# Nanobody substitutions against a gammaproteobacterial RNA methyltransferase

The target is an RNA methyltransferase from Gammaproteobacteria, or possibly one domain of it.

Target sequence: MTQPEGFSCIGLINPKSPENVGAIMRAAGCYGVASVFYTGTRYDRAKQFVTDTKRVSDHIPLIGVERLQDVLPLGCVPVAVEMVEGAVELPRYRHPRRAFYIFGSEDEQLAKTREIREWCRDVVYIPTIGCMNLAASVNVVLYDRLAKGNRMQE

Starting nanobody sequence: AVQLQASGGGFVQPGGSLRLSCAASGFTGPIIYMGWFRQAPGKEREFVSYINGASGRTYYEDSVKGRFTISRDNSKNTVYLQMNSLRAEDTATYYCAAEILSSSRKLLKEYWGQGTQVTVSS

The predicted pose of the binder on its target:
């Protein structure tokens, strides 16, 4: 079995959809993501109406927190995934060996993400014509990291 | 108060083995990550290995993959680092670290042990 390259974790800003979070957790299992943290209350409220017990087998922590800045793992580089001025195109981005990837919410509330984005060392974007679903964006970034495994930034 | 007690360092010849241990106590929230960092003289502290407190999944710095193995005891409060095929480059102070979610679940707090010296020299 191949061990995961480096260390990665995910932060989700105020996610809403249990379906998106569930897809993200499946991707986290596939790519060896250590933990998923989220802010806000919308997912907590929405998950009360969804019966889903199958994610227990992977045991990847999914943890609600007040601020993502307070849960940056030791030695990780915070990387925002957002299409904003100055962001690096994902295909040209060299992933840190220890990365905390931060994704905005499904409804693109840029004002809520500005503080966190300015706190991040790096900002990357996925160069697509249209808007991409949150869970799809997570999968694209994680696969790009996997594909570049031997060219990561130290 | 949270305490991390590390032990197991020492002197060893190249190609030798050492086993480090670290026991955590005094915590009230779940341990999210626990493992090891190291610092050689004149260098920055670097990640060596982690174990995920929930899943038990392990993570390694590339330079130690295949040579070092992290594991934990049945209580999940003690981690071990089995270091095989040691090289001069592995000489460093090894620090146990834990990241523990506060009892309020709002903050991931970092805790460090005092360090144990590993010296690999002929």
């Amino acid at each position: 079995m191949t061990q995961p390259e480096g260390f990665s974790c995910i932060g989700l800003i105020n996610p809403k959809s249990p379906e998106n979070v569930g897809a993200i957790m499946r991707a986290a299992g596939c790519y060896g993501v250590a933990s998923v943290f989220y802010t806000g209350t919308r997912y907590d409220r929405a998950k009360q109406f969804v019966t889903d017990t199958k994610r227990v087998s992977d045991h990847i922590p999914l943890i609600g927190v007040e601020r993502l800045q307070d849960v940056l793992p030791l030695g990780c580089v915070p990387v925002a995934v957002e299409m904003v001025e100055g962001a690096v195109e994902l295909p040209r981005y060299r992933h840190p060996r220890r990365a905390f990837y931060i994704f905005g919410s499904e409804d693109e509330q840029l004002a809520k993400t500005r503080e966190i984005r300015e706190w991040c060392r790096d900002v990357v974007y996925i160069p697509t014509i249209g808007c991409m679903n949150l869970a799809a964006s997570v999968n694209v970034v994680l696969y790009d990291r996997l594909a570049k495994g031997n060219r990561m930034q130290e | 108060a949270v305490q991390l007690q590390a032990s197991g360092g020492g002197f060893v010849q190249p190609g030798g083995s050492l086993r480090l241990s670290c026991a955590a106590s005094g915590f009230t929230g779940p341990i999210i990550y626990m493992g090891w960092f190291r610092q050689a003289p004149g260098k920055e502290r670097e990640f060596v290995s982690y174990i995920n407190g929930a899943s038990g999944r392990t993570y390694y710095e590339d330079s130690v993959k295949g040579r070092f193995t992290i594991s934990r005891d049945n209580s999940k409060n003690t981690v071990y680092l089995q270091m095989n095929s040691l090289r001069a480059e592995d000489t460093a102070t090894y620090y146990c670290a834990a990241e523990i979610l506060s009892s309020s679940r709002k903050l991931l707090k970092e805790y460090w042990g005092q360090g144990t010296q590993v010296t690999v020299s002929s």

The site on the target includes strand residues Phe7, Ser35 and Ile63, loop residues Ala34, Pro61, Pro73 and Leu74, and helical Asp70. Numbering runs sequentially along each chain and follows no antibody scheme.

All structures and changes in binding here are computed predictions, not laboratory measurements. Each mutant is made from, and compared with, the baseline: the best nanobody so far.

## p.Tyr33Phe + p.Ala54Ser + p.Glu99Pro

What happens with one substitution in each CDR?

The mutant underperforms in silico. In the baseline, Tyr33 hydrogen-bonds to target Ser35, Ala54 rests on target Pro61, and Glu99 hydrogen-bonds to the backbone of target Leu74. Proline cannot make that last bond, which may matter, but the mutant cannot be placed reliably and no substitution can be singled out.

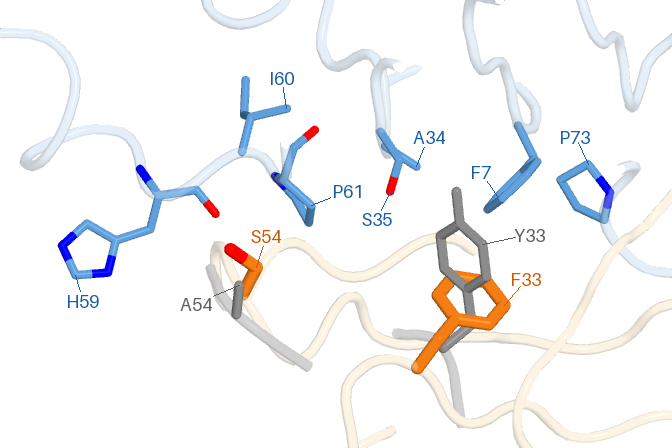
p.Tyr33Phe and p.Ala54Ser overlaid on the earlier pose near target Ser35 and Pro61, with old side chains gray, new ones orange and target residues blue. Dashes in these pictures mark polar contacts in a single prediction; a bond that most other predictions lack is treated as absent in the text.

## p.Tyr33Trp

How does a larger ring in CDR1 fare?

It underperforms in silico. Tyr33 lies against target Phe7, Ala34 and Pro73, whereas the tryptophan mutant has no dependable pose. The indole may be too bulky for this space.

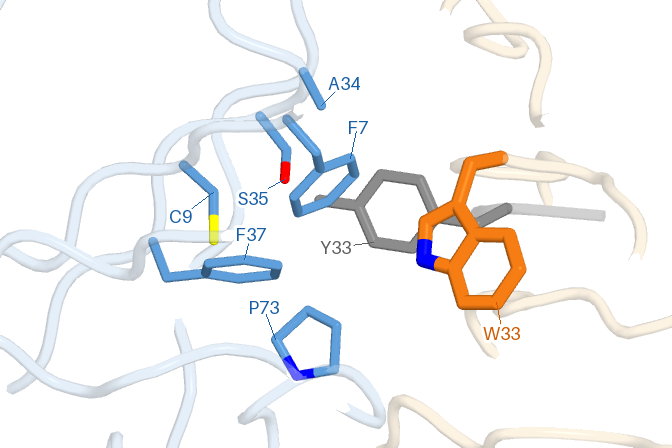
p.Tyr33Trp among target Phe7, Ala34, Ser35 and Pro73.

## p.Ile32Leu

What follows from moving a side-chain branch in CDR1?

This mutant outperforms the baseline by a wide margin in silico and replaces it. Ile32 contacts only target Ile63, while Leu32 also reaches target Phe37 and Pro61. Fuller coverage of this hydrophobic patch plausibly explains the gain in this background.

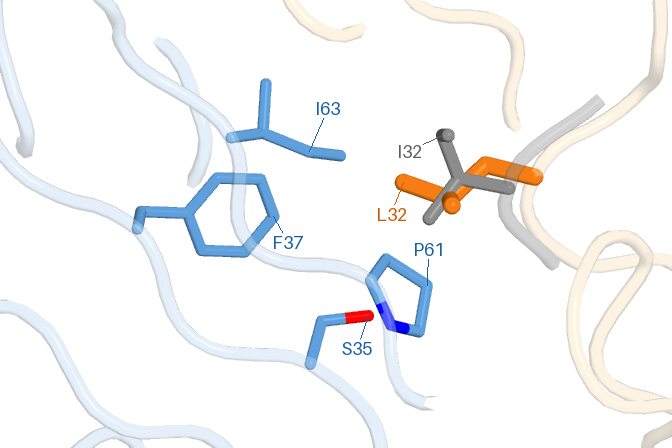
p.Ile32Leu beside target Phe37, Pro61 and Ile63.

## p.Ser55Gly

What does removing this CDR2 side chain do?

Performance is level in silico, so serine stays. Its contact with target His59 mostly disappears with glycine, while binder Tyr33 gains packing against target Ser35. The serine contact appears dispensable.

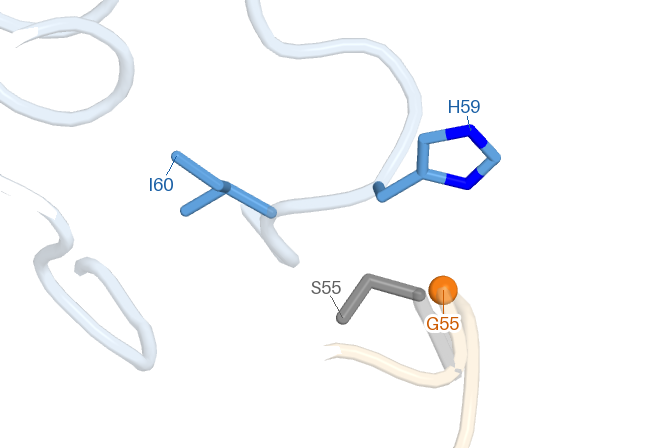
p.Ser55Gly near target His59 and Ile60.

## p.Glu110Ser

How does a small neutral residue compare with this CDR3 acid?

Serine outperforms glutamate in silico and is carried forward. Both lie against target Leu74, so the contacts do not explain the difference. Removing a charge beside a hydrophobic residue is one possible benefit.

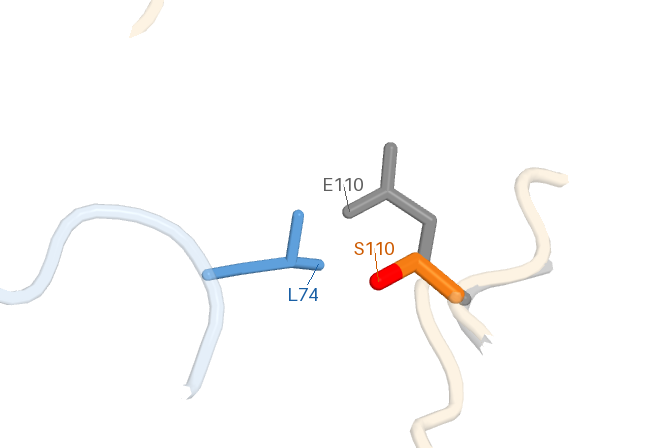
p.Glu110Ser next to target Leu74.

## p.Tyr33Pro + p.Leu101His + p.Leu108Val

What if the CDR1 tyrosine and two CDR3 leucines change together?

The combination underperforms severely in silico, and its placement is uncertain. In the baseline, Tyr33 meets target Phe7 and Pro73, Leu101 meets target Ile63, and Leu108 meets target Val71. Losing the ring, adding polarity and shortening a side chain could each disrupt this nonpolar packing.

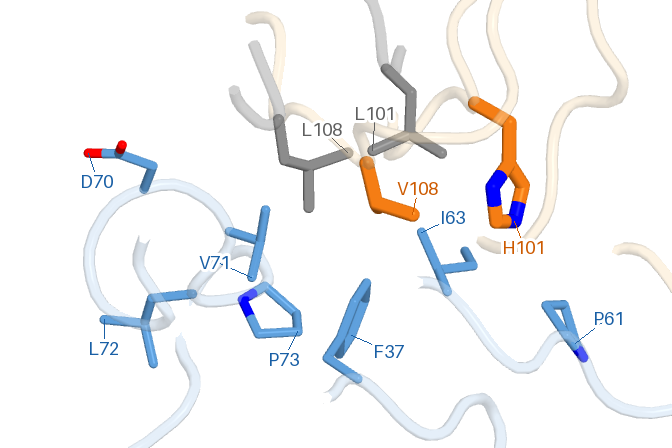
p.Leu101His and p.Leu108Val near target Ile63, Asp70 and Val71.

## p.Ala54Arg + p.Tyr59Phe + p.Leu107Asp

What comes of adding two charges and removing a hydroxyl across CDR2 and CDR3?

In silico, the mutant underperforms. Arg54 keeps the contact with target Pro61, while Phe59 loses tyrosine's hydrogen bond to the backbone of target Gly32. Asp107 takes leucine's place against target Asp70, bringing two acids together. Repulsion is plausible, though these substitutions are not separated here.

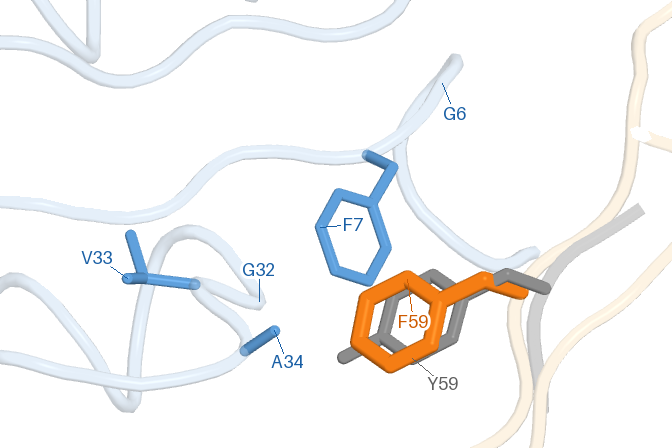
p.Tyr59Phe near target Phe7, Gly32 and Ala34.

## p.Leu107Pro

How does proline fare at this CDR3 position?

It roughly matches the baseline in silico and is not kept. Both residues touch target Asp70, suggesting that this contact does not require leucine's length.

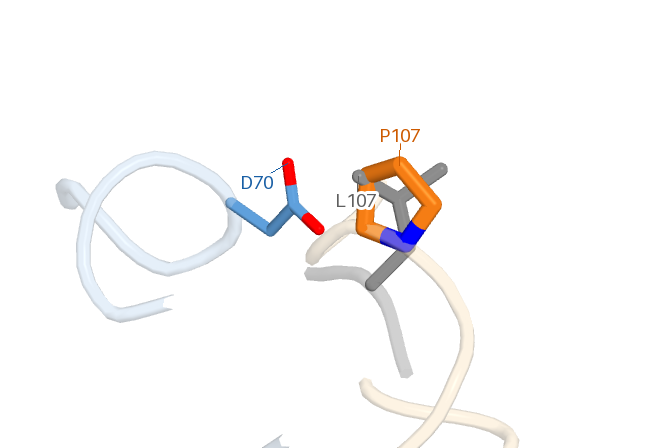
p.Leu107Pro beside target Asp70.

## p.Leu108Ile

What happens when the neighboring leucine becomes its isomer?

Isoleucine underperforms in silico. It retains the backbone-to-backbone hydrogen bond with target Asp70 and the contact with target Val71, and even adds target Phe37. The contacts therefore leave the loss unexplained, although branching closer to the backbone might strain CDR3.

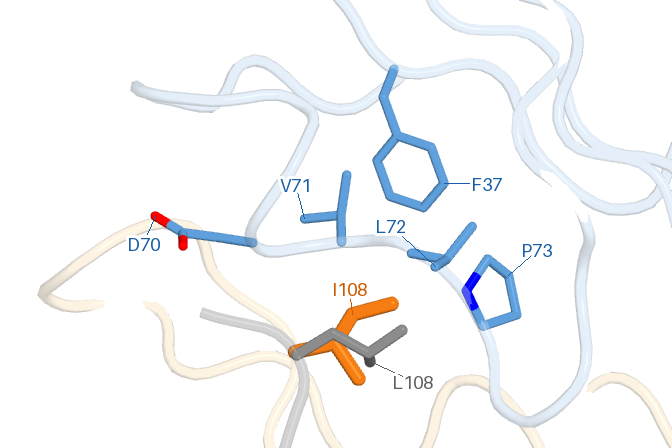
p.Leu108Ile among target Phe37, Asp70 and Val71.

## p.Asn52Val

What is the effect of making this CDR2 residue nonpolar?

The valine mutant outperforms in silico and becomes the baseline. Asn52 hydrogen-bonds to the backbone of target Ala34. Val52 instead nestles against target Ala34 and Pro61, while binder Tyr33 loses its contact with that alanine. Nonpolar packing seems to suit this spot better than the polar bond.

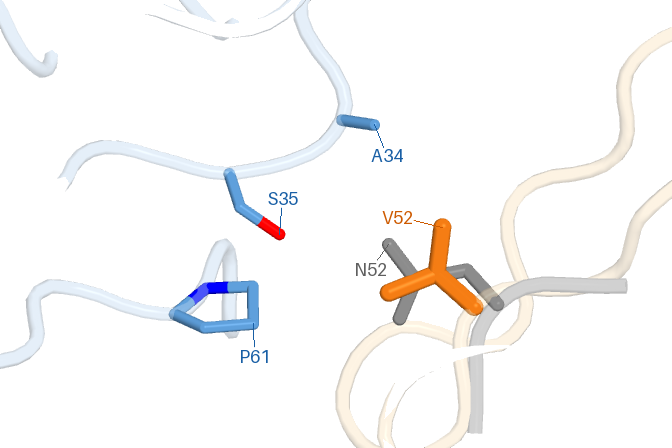
p.Asn52Val near target Ala34, Ser35 and Pro61.

## p.Pro30Arg + p.Leu32Ile + p.Gly53Ser

What if isoleucine returns alongside new residues in CDR1 and CDR2?

Together they outperform the baseline in silico, and all three are kept. Arg30 grazes target Pro61 and Ile63, where proline made no lasting contact. Ile32 only brushes target Ile63, giving up leucine's broader packing, and CDR2 position 53 has no persistent contact before or after.

These contacts do not account for the gain. An altered loop shape might reduce the need for leucine, but no single substitution can take the credit.

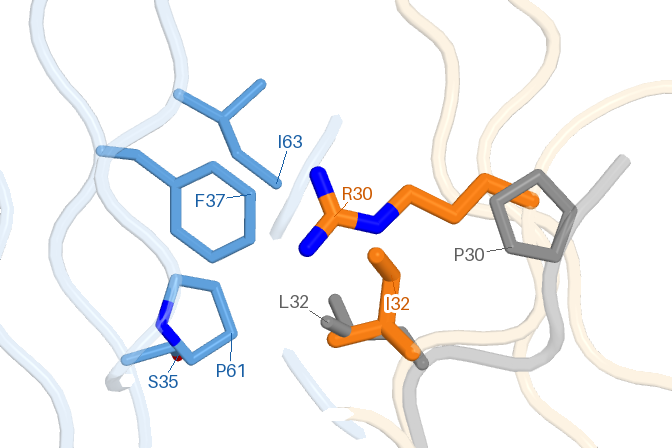
p.Pro30Arg and p.Leu32Ile near target Phe37, Pro61 and Ile63.

## p.Tyr59Arg

How does arginine compare with this CDR2 aromatic?

It underperforms heavily in silico, leaving no trustworthy pose. Tyr59 lies against target Phe7 and Ala34 and hydrogen-bonds to the target backbone at Gly32 and Ala34. A flexible, charged chain probably cannot replace the ring's flat packing surface.

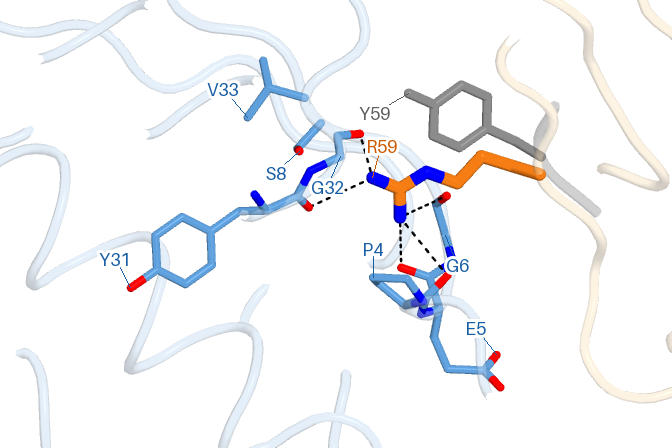
p.Tyr59Arg near target Glu5, Gly6 and Gly32.

## p.Tyr59Phe

What if the same tyrosine loses only its hydroxyl?

The result is about even in silico, and tyrosine remains. Phe59 loses both hydrogen bonds but still contacts target Phe7 and Ala34, suggesting that the ring matters most. This also points toward the added charges in the earlier mutant containing Phe59, although the baseline has since changed.

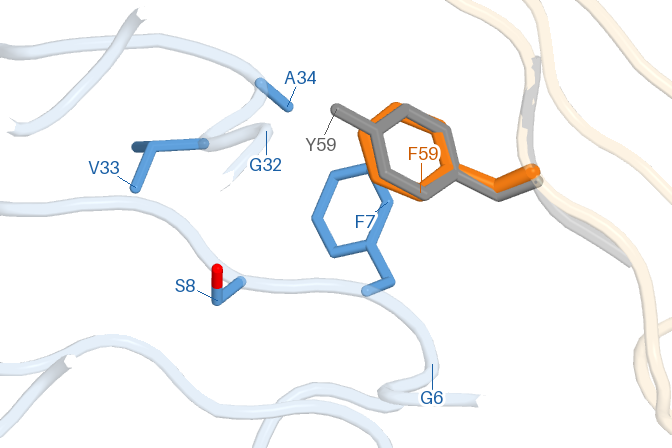
p.Tyr59Phe beside target Phe7, Gly32 and Ala34.

## p.Tyr33Phe

What does removing the hydroxyl do in CDR1?

Phenylalanine performs on a par with tyrosine in silico and is not adopted. The hydrogen bond to target Ser35 goes, but the ring keeps target Phe7, Ser35 and Pro73 as neighbors and adds Cys9. Given the tryptophan result, ring size seems more important than the hydroxyl.

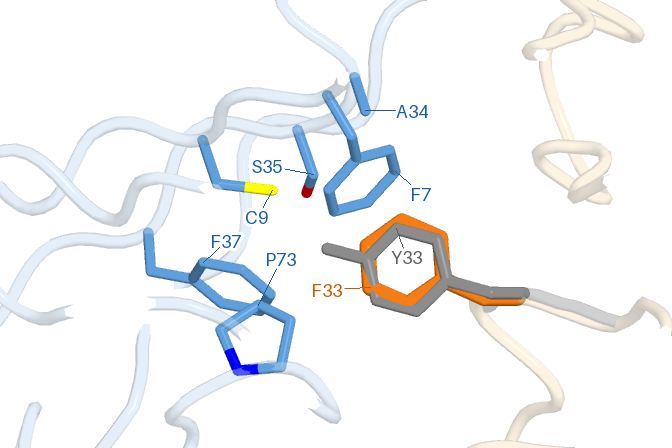
p.Tyr33Phe among target Phe7, Cys9, Ser35 and Pro73.

## p.Ser110Asn

How does an amide compare with this CDR3 serine?

The two are comparable in silico, so serine is retained. Each contacts target Leu74, consistent with this position accepting modestly sized, uncharged side chains.

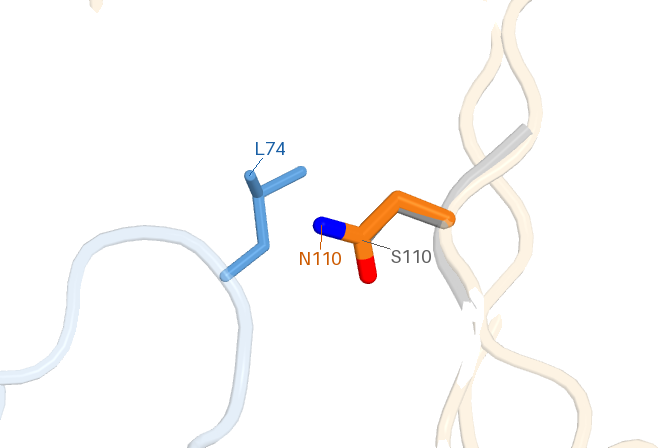
p.Ser110Asn next to target Leu74.

## The resulting nanobody and its interface

The overall best design carries p.Pro30Arg + p.Asn52Val + p.Gly53Ser + p.Glu110Ser. It far outperforms the start in silico, and its interface is predicted with confidence.

Final sequence: AVQLQASGGGFVQPGGSLRLSCAASGFTGRIIYMGWFRQAPGKEREFVSYIVSASGRTYYEDSVKGRFTISRDNSKNTVYLQMNSLRAEDTATYYCAAEILSSSRKLLKSYWGQGTQVTVSS

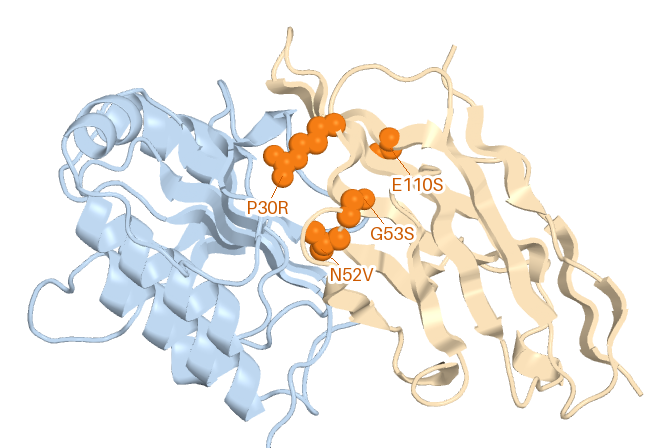
The whole final complex, with the target pale blue, the binder pale orange and side chains that differ from the start as orange spheres.

The predictions favor tyrosine or phenylalanine at binder positions 33 and 59, both against target Phe7, and valine at 52 against target Ala34 and Pro61. They prefer leucine to isoleucine at binder position 108, and neutral serine or asparagine at 110. Leucine at 32 helps greatly in one background but is not essential, while 55 tolerates glycine and 107 tolerates proline.

The modelled interface also surrounds target Leu74 with binder Phe37, Glu99 and Trp112, and forms salt bridges from binder Asp62 and Lys65 to target Arg97 and Glu5, respectively. None of these binder residues is varied alone.

The predictions disfavor tryptophan at binder position 33, arginine at 59 and glutamate at 110. Proline at 33 or 99 and an acid facing target Asp70 also warrant caution, though that evidence comes only from combined substitutions.